Scientist: The target is shikimate kinase from Bacillota, with this sequence: MTGNIVLCGFMGCGKTSVGRRAAKLLGRELCDLDKYIEQREGLSITEIFARFGEQGFRQREARAVEEVSRQAGLVVASGGGTVLFPHNVELFHQNGAVILFLDVPLPALQERLKNDKRRPLLQKPNRRQVIEELFYQRAPLYRAAADITVDAGAPPVVVARRIVNLGL

The starting minibinder is: MKLTKKQERLAKHAIALARNGARIAKQIKKNGDESVREFADDFIFLLSSLAEAVKENFSPEQVKLLIALFIAEYKKALKDDDDD

Folding the sequences together gives this model.
């Protein structure tokens, strides 16, 4: 009832768009964790990695998770790696959060990402194969970290209603 | 082995990571190590994080069992062609 709902998943799964709609339907606030980190640090995610490396980013991410998890009634759109680190999962759970994996089938991810120009990894000639390999490497990890897997192969409003219907 | 919910989650994570490691190893054999460098770096970092959590939440005897499970799952995944 007052615990946070944390969304995780592969790139293109709709964490922010689904999260925004679910938050609206539930009367909750959306927290985009990457934006929270950027506001807290006064730097972009890219700048944090460049200055402080992966370890420095993960320390800052963990601190942000600690701060966010102490709030109540949020829908949190987590970063791509946030829930892959057990410490962050523990922080969310200590304060009663439920972690949802937004599971999008590979064919749907391929379609959603076919015109993505934001991610350098996807600008390579073999992008379909790259997406497939990333999917098989990451999806089982998200599923293992999450409390509930949600079928997210539908438009965001449909997925958001599925989340509301969990009765969380 | 009777586990708490937290321990069950960490065990599930270890199994998933063992299978992830096997997939990386298969890719190295098939396409060379350059093809998976970034995945291998991620794997090492995630494994280190998991190891810390395991030390904090399992007894030394339970850790031995979890390592055995990890190795068994890794070996099984290496032999399993369904993940290709």
């Amino acid at each position: 009832m007052t615990g946070n709902i944390v969304l995780c998943g592969f790139m293109g799964c709709g964490k922010t768009s689904v999260g925004r709609r679910a938050a609206k339907l539930l009367g909750r606030e959306l927290c985009d964790l990457d934006k929270y980190i950027e506001q807290r640090e006064g730097l972009s995610i890219t700048e944090i990695f460049a200055r402080f490396g992966e370890q420095g980013f993960r320390q800052r991410e963990a601190r942000a998770v600690e701060e966010v998890s102490r709030q109540a009634g949020l829908v949190v759109a987590s970063g791509g790696g946030t829930v892959l680190f057990p410490h962050n999962v523990e922080l969310f759970h200590q304060n009663g959060a439920v972690i949802l994996f937004l599971d999008v089938p590979l064919p749907a991810l391929q379609e959603r990402l076919k015109n993505d120009k934001r991610r350098p990894l996807l600008q390579k000639p073999n992008r379909r194969q790259v997406i497939e390999e990333l999917f098989y490497q990451r999806a089982p990890l998200y599923r293992a970290a999450a409390d509930i897997t949600v079928d997210a192969g539908a438009p965001p409003v449909v997925v958001a209603r599925r989340i509301v219907n969990l009765g969380l | 082995m009777k586990l708490t919910k937290k321990q069950e989650r960490l065990a599930k994570h270890a199994i998933a990571l063992a299978r992830n490691g096997a997939r990386i190893a298969k890719q190295i054999k098939k396409n060379g190590d350059e093809s998976v460098r970034e995945f291998a770096d991620d794997f090492i970092f995630l494994l280190s994080s998991l190891a810390e959590a395991v030390k904090e939440n399992f007894s030394p005897e339970q850790v031995k069992l979890l390592i055995a499970l990890f190795i068994a799952e890794y070996k099984k995944a290496l032999k399993d062609d369904d993940d290709d």

All the structures and binding effects we discuss are computed, and only experiments could confirm them.

What happens with D42S and L46E, both in the binder's second helix?

Colleague: The predicted effect is negative, and the model cannot place the binder reliably. Binder Asp42 forms a salt bridge with target Arg138, though it also lies near the like-charged Glu54. Binder Leu46 rests against target Leu84 and Phe85. Serine gives up the bridge, while glutamate brings charge to a greasy patch. Either could be responsible, and we keep the starting design.

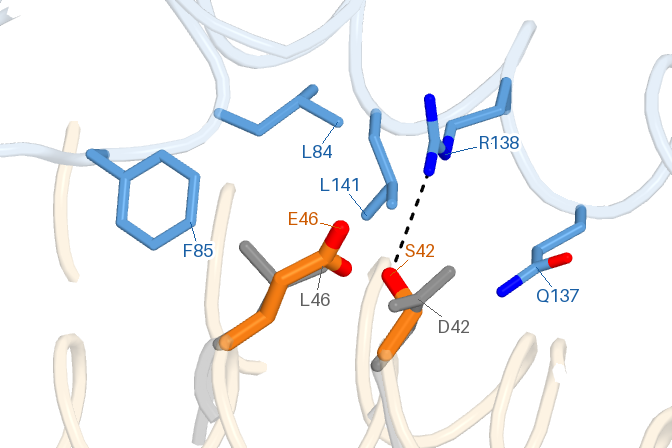
L46E and D42S near target Leu84, Phe85 and Arg138, with old side chains in gray, new ones in orange and target residues in blue. Each close-up shows one of several predicted models, with close polar atoms joined by dashes; only those that persist from model to model count as bonds in the text.

Scientist: How about K6H in the first helix, with S49L in the second?

Colleague: That candidate underperforms in silico and has no dependable binding position. Histidine is shorter than lysine and mostly neutral, so it would probably lose the salt bridge from binder Lys6 to target Glu90. Binder Ser49 sits against target Phe85, where leucine may be too bulky. The two effects can't be separated.

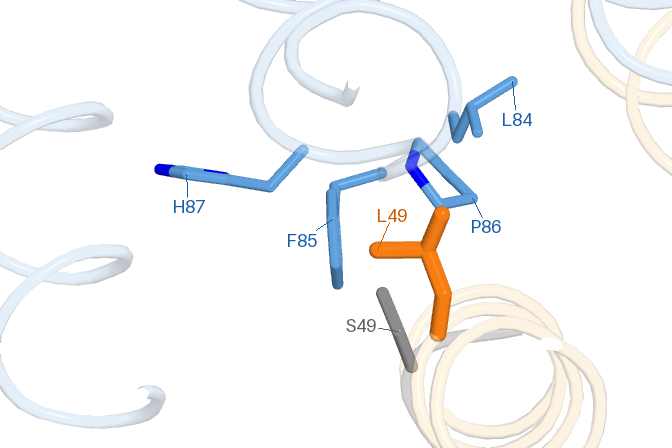
S49L near target Phe85, Pro86 and His87, with the variant laid onto the earlier design's pose.

Scientist: And H13Q, in the first helix?

Colleague: By the model, it is more likely to bind. Binder His13 touches target Pro86, whereas glutamine lies against Ala144 and Ala145. Binder Ala16 and Asn20 also gain contact with target Leu141, binder Arg9 moves from target His93 to Val89, and binder Phe45 loses target Arg58. A flexible side chain in place of a rigid ring may let the helix settle closer to this nonpolar surface. This becomes the running best.

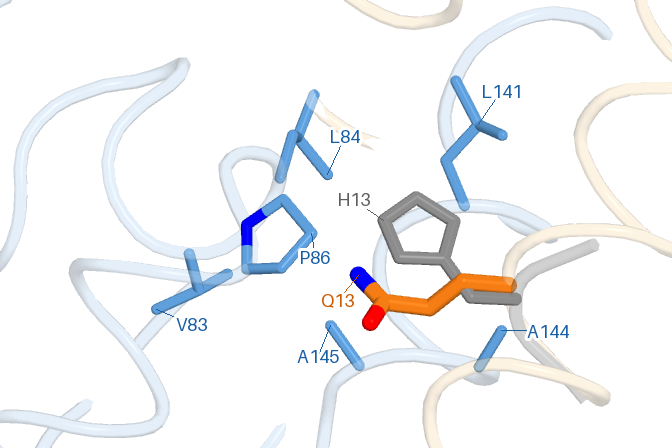
H13Q with target Pro86, Leu141, Ala144 and Ala145.

Scientist: What does A40I add to that, in the second helix?

Colleague: It is predicted to be very harmful, leaving the binder's placement uncertain. Binder Ala40 has no steady contact with the target, so the contacts don't explain the result.

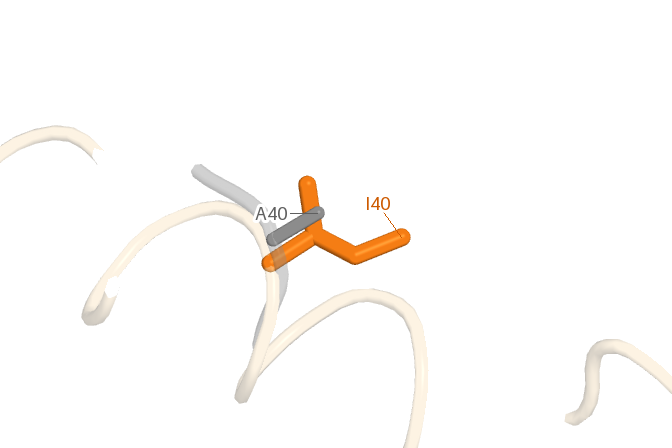
A40I laid onto the earlier design's pose, with no target residue close enough to draw.

Scientist: Suppose we combine L10N and F45H, one in each of those helices.

Colleague: The predicted effect is strongly negative, with no convincing complex. In the running best, binder Leu10 covers target Pro86, and binder Phe45 leans on target Glu54. Both replacements are more polar and may cover those surfaces less well. Asparagine is also a poor helix former. I can't say which mutation matters more.

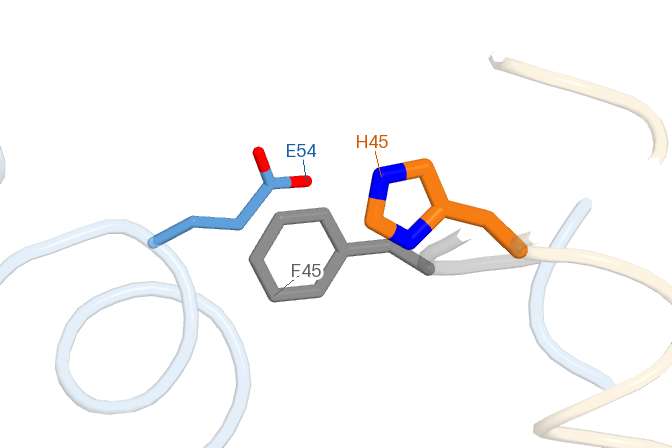
F45H beside target Glu54, with the variant laid onto the earlier design's pose.

Scientist: What about A53I in the second helix, plus D84V at the binder's C-terminus?

Colleague: That pair underperforms badly in silico, and the model finds no clear way to dock it. Binder Ala53 meets target Pro86, and branched isoleucine may not fit there. Binder Asp84 has no regular partner on the target. That makes crowding at position 53 the more natural suspect, but neither mutation appears alone.

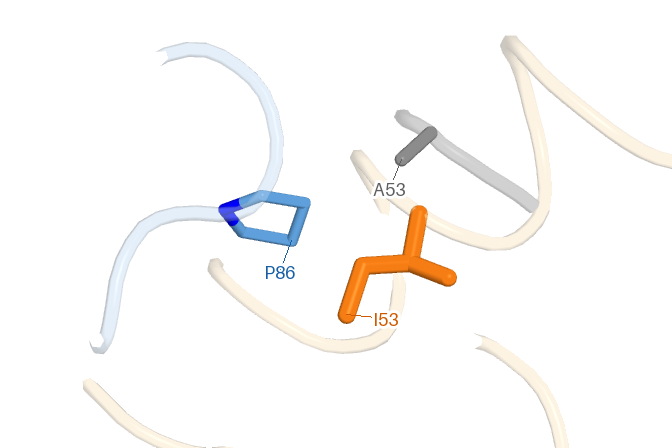
A53I beside target Pro86, with the variant laid onto the earlier design's pose.

Scientist: How does D41N fare, in the second helix?

Colleague: The model makes it much less likely to bind and cannot settle on a placement. The mutation removes a negative charge while keeping nearly the same shape. Binder Asp41 makes no lasting target contact, so the interface offers no explanation.

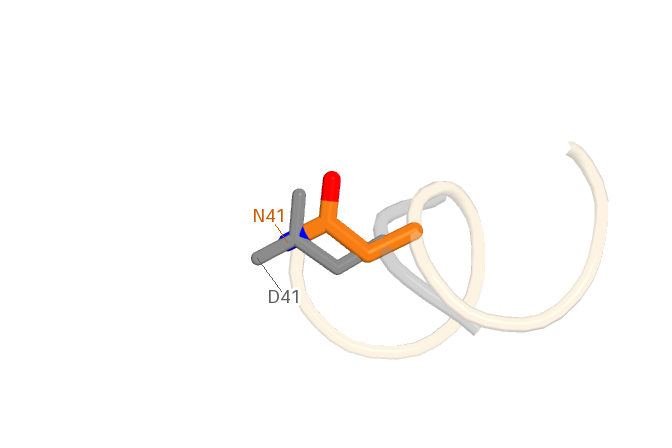
D41N, with no target residue close enough to draw.

Scientist: Take I24L in the first helix and L46M in the second.

Colleague: Together they are predicted to be very harmful. Binder position 24 only grazes target Gln137, as either isoleucine or leucine. Binder Met46 keeps leucine's contacts with target Leu84 and Phe85 and reaches Leu141 too, while binder Arg9 regains target His93. These contacts don't account for the decline, but they show that touching more of the target need not improve a prediction.

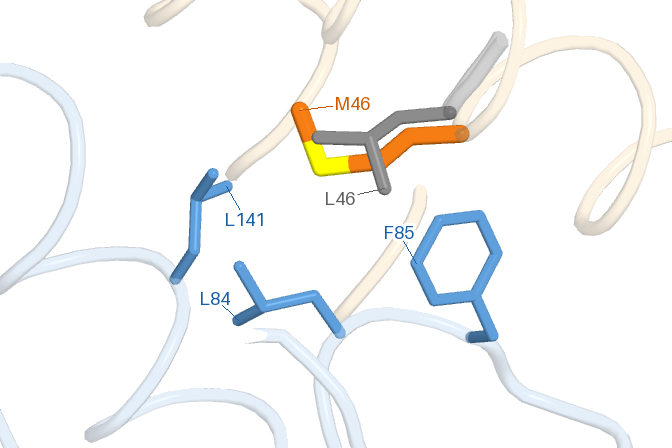
L46M with target Leu84, Phe85 and Leu141.

Scientist: What does Q27E do, further along the first helix?

Colleague: Its predicted effect is sharply negative, and the binding position becomes unclear. Binder Gln27 lies against target Glu133 and hydrogen-bonds to it. Glutamate has a similar shape, but it lacks the amide donor and would put two negative charges together. Repulsion is a plausible cause.

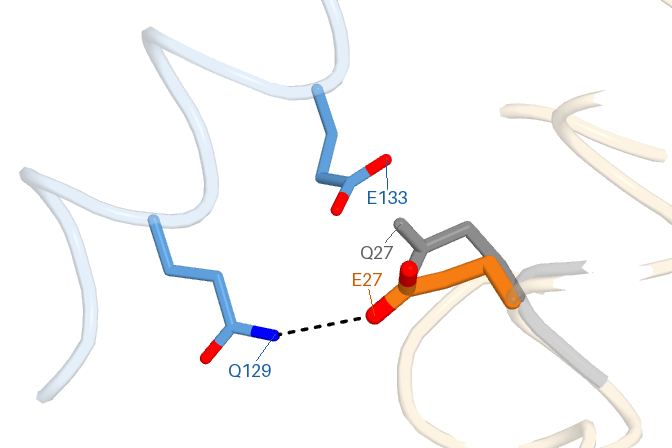
Q27E near target Gln129 and Glu133.

Scientist: And F45L, in the second helix?

Colleague: It outperforms the running best in silico. Binder Phe45 touches target Glu54, and leucine keeps that contact while also meeting target Phe85. A smaller side chain that is still hydrophobic seems to fit better between them. We carry F45L forward alongside H13Q.

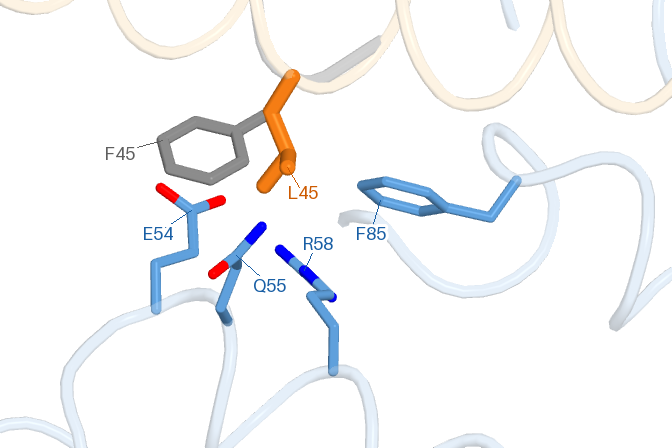
F45L with target Glu54, Gln55, Arg58 and Phe85.

Scientist: What if we make R9F in the first helix and D42T in the second?

Colleague: That candidate is far less likely to bind, by the model, which gives it no trustworthy placement. Binder Arg9 lies along target Val89, and a rigid aromatic ring may be unable to follow the same path. Threonine at binder position 42 can't keep aspartate's salt bridge to target Arg138, though it removes the like charge near Glu54. This pair alone doesn't tell us which is at fault.

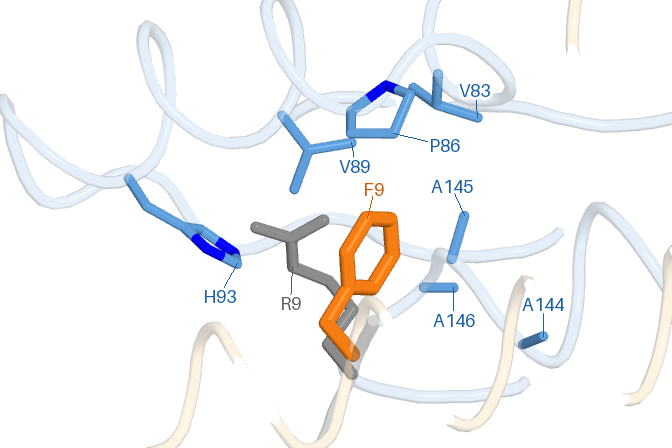
R9F near target Val89, His93 and Ala144, with the variant laid onto the earlier design's pose.

Scientist: How about F39Q, in the second helix?

Colleague: It is predicted to be severely harmful, with no well-defined complex. Binder Phe39 presses against target Leu134 and Gln137. Glutamine lacks that broad nonpolar face, so it probably leaves the target's leucine poorly covered.

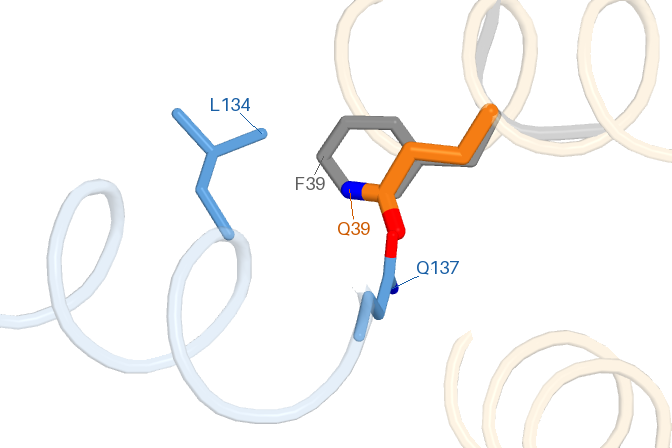
F39Q with target Leu134 and Gln137, the variant laid onto the earlier design's pose.

Scientist: Back at position 27, what does Q27K do?

Colleague: It is predicted to be harmless, though no help either. Binder Gln27's hydrogen bond to target Glu133 disappears, and lysine only brushes that residue, without forming a salt bridge. Together with Q27E, this suggests that avoiding negative charge here matters more than keeping the hydrogen bond. Glutamine stays.

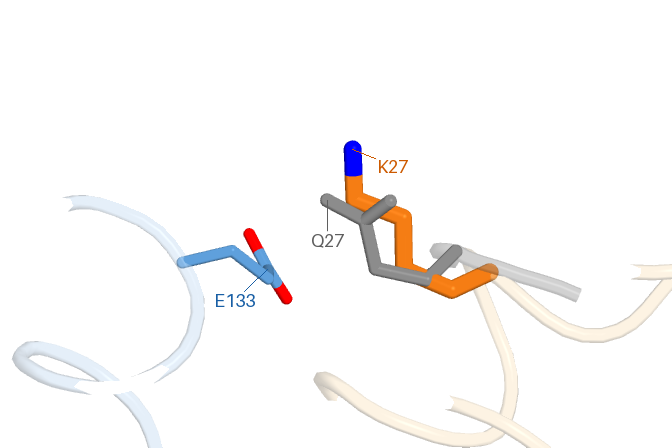
Q27K beside target Glu133.

Scientist: What happens when D41N and D42T come together?

Colleague: The predicted effect is positive. Binder Thr42 gives up the salt bridge to target Arg138, but it nestles against target Glu54 and hydrogen-bonds to it, while binder Asn41 just skims that glutamate. Binder Leu45 gains target Gln55 and binder Leu50 gains target Pro86, although binder Gln27 loses its hydrogen bond to target Glu133.

Removing negative charge near target Glu54 may let the second helix sit closer. Yet both mutations appear in earlier candidates that fare much worse, D41N alone before F45L, and D42T with R9F. The credit therefore belongs to the pair in this setting, and both join the running best.

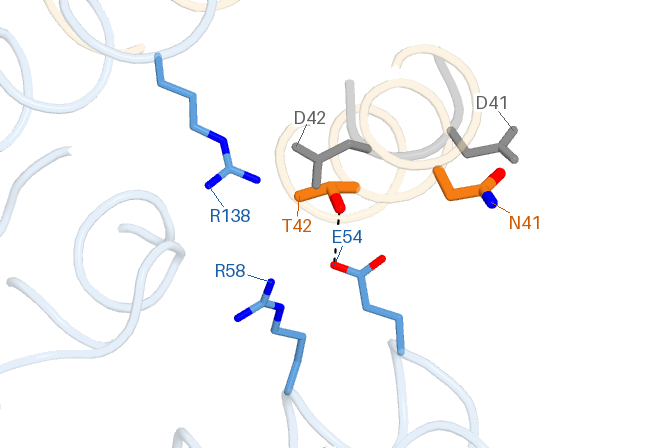
D42T and D41N near target Glu54, Arg58 and Arg138.

Scientist: On that design, what about N20Q with Q27K, both in the first helix?

Colleague: This candidate underperforms by a wide margin in silico. Binder Asn20 hydrogen-bonds to the backbone of target Gln137 and touches Leu141. The longer glutamine still meets Gln137 but loses both of those interactions. Binder Lys27 contacts target Glu133, as Gln27 does. Since Q27K alone is neutral in the earlier setting, N20Q is the likelier cause, perhaps because a backbone hydrogen bond needs exactly the right reach.

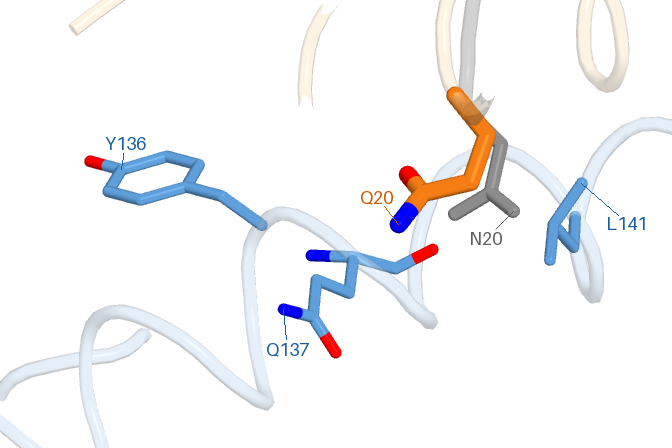
N20Q with target Tyr136, Gln137 and Leu141.

Scientist: And S35L in the second helix, with L65Q in the third?

Colleague: The predicted effect is about neutral. Binder Ser35 has no steady target contact, and leucine there only lightly touches target Val130 and Leu134, perhaps too little to matter. Binder position 65 doesn't engage the target with either side chain. Neither mutation is kept.

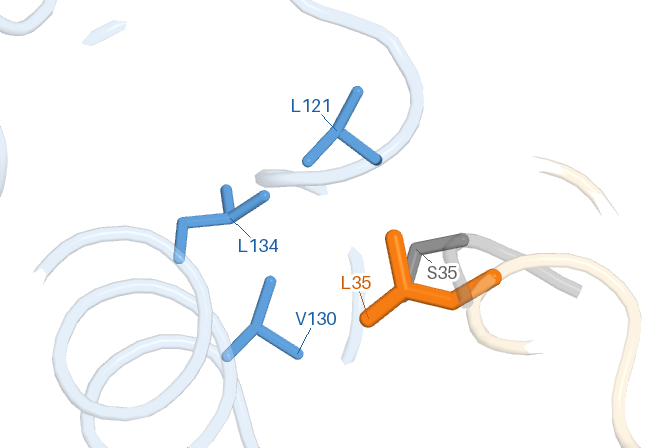
S35L near target Leu121, Val130 and Leu134.

Scientist: What does A40I do on the current running best?

Colleague: Here it is predicted to be harmless, with no gain, so alanine stays. Neither side chain at binder position 40 holds a contact with the target. The contacts can't explain why the same mutation fares so badly earlier, but its predicted effect evidently depends on the rest of the design.

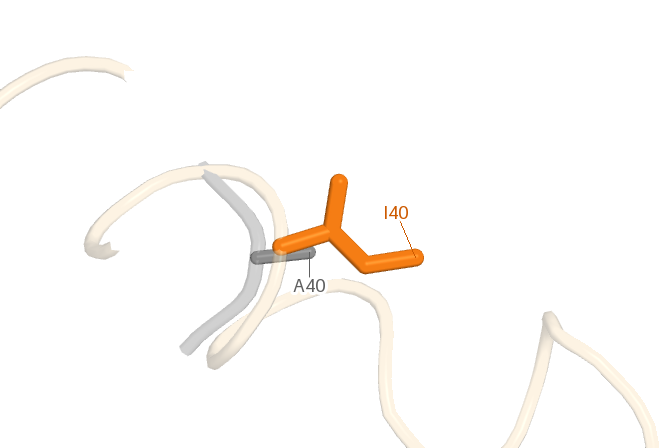
A40I, with no target residue near enough to be shown.

Scientist: Which design is best overall?

Colleague: The one carrying H13Q, D41N, D42T and F45L. By the model, it is far more likely to bind than the starting design, and its interface is predicted with confidence. Its sequence is: MKLTKKQERLAKQAIALARNGARIAKQIKKNGDESVREFANTFILLLSSLAEAVKENFSPEQVKLLIALFIAEYKKALKDDDDD

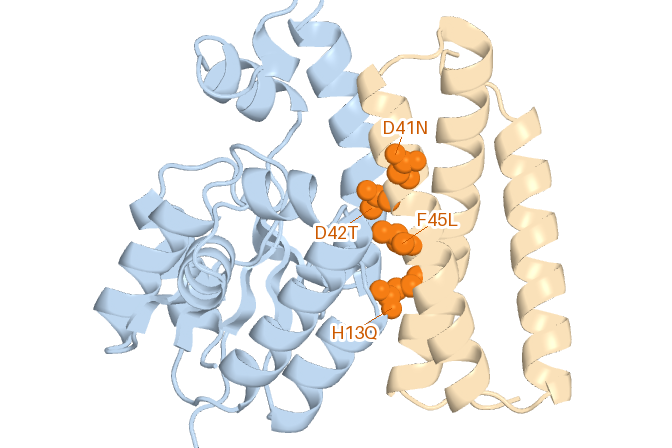
The whole final complex, with the target in pale blue, the binder in pale orange and the side chains that differ from the start as orange spheres.

Scientist: So what does this target want from a binder?

Colleague: The predictions favor close-fitting, mostly nonpolar cover over target Leu84, Phe85 and Pro86. The binder supplies it through Leu10, Leu45, Leu46 and Leu50, with small Ser49 and Ala53 alongside, and Ser49 also hydrogen-bonds to target His87. Further along, binder Phe39 provides an aromatic face for target Leu134, slender Gln13 fits against target Ala144 and Ala145, and binder Ala16 meets target Leu141.

Around these patches, the predictions favor a short amide at binder position 20 for the backbone of target Gln137, and neutral Asn41 and Thr42 together beside target Glu54. The best design also pairs binder Lys6 and Arg9 with target Glu90, and binder Arg23 with target Glu133.

They most clearly disfavor negative charge at binder position 27 and polar glutamine at 39. With less certainty, because those mutations come in pairs, they also disfavor a longer side chain at 20, bulk at 49 or 53, a ring at 9, and polar replacements for the hydrophobic residues at 10, 45 and 46.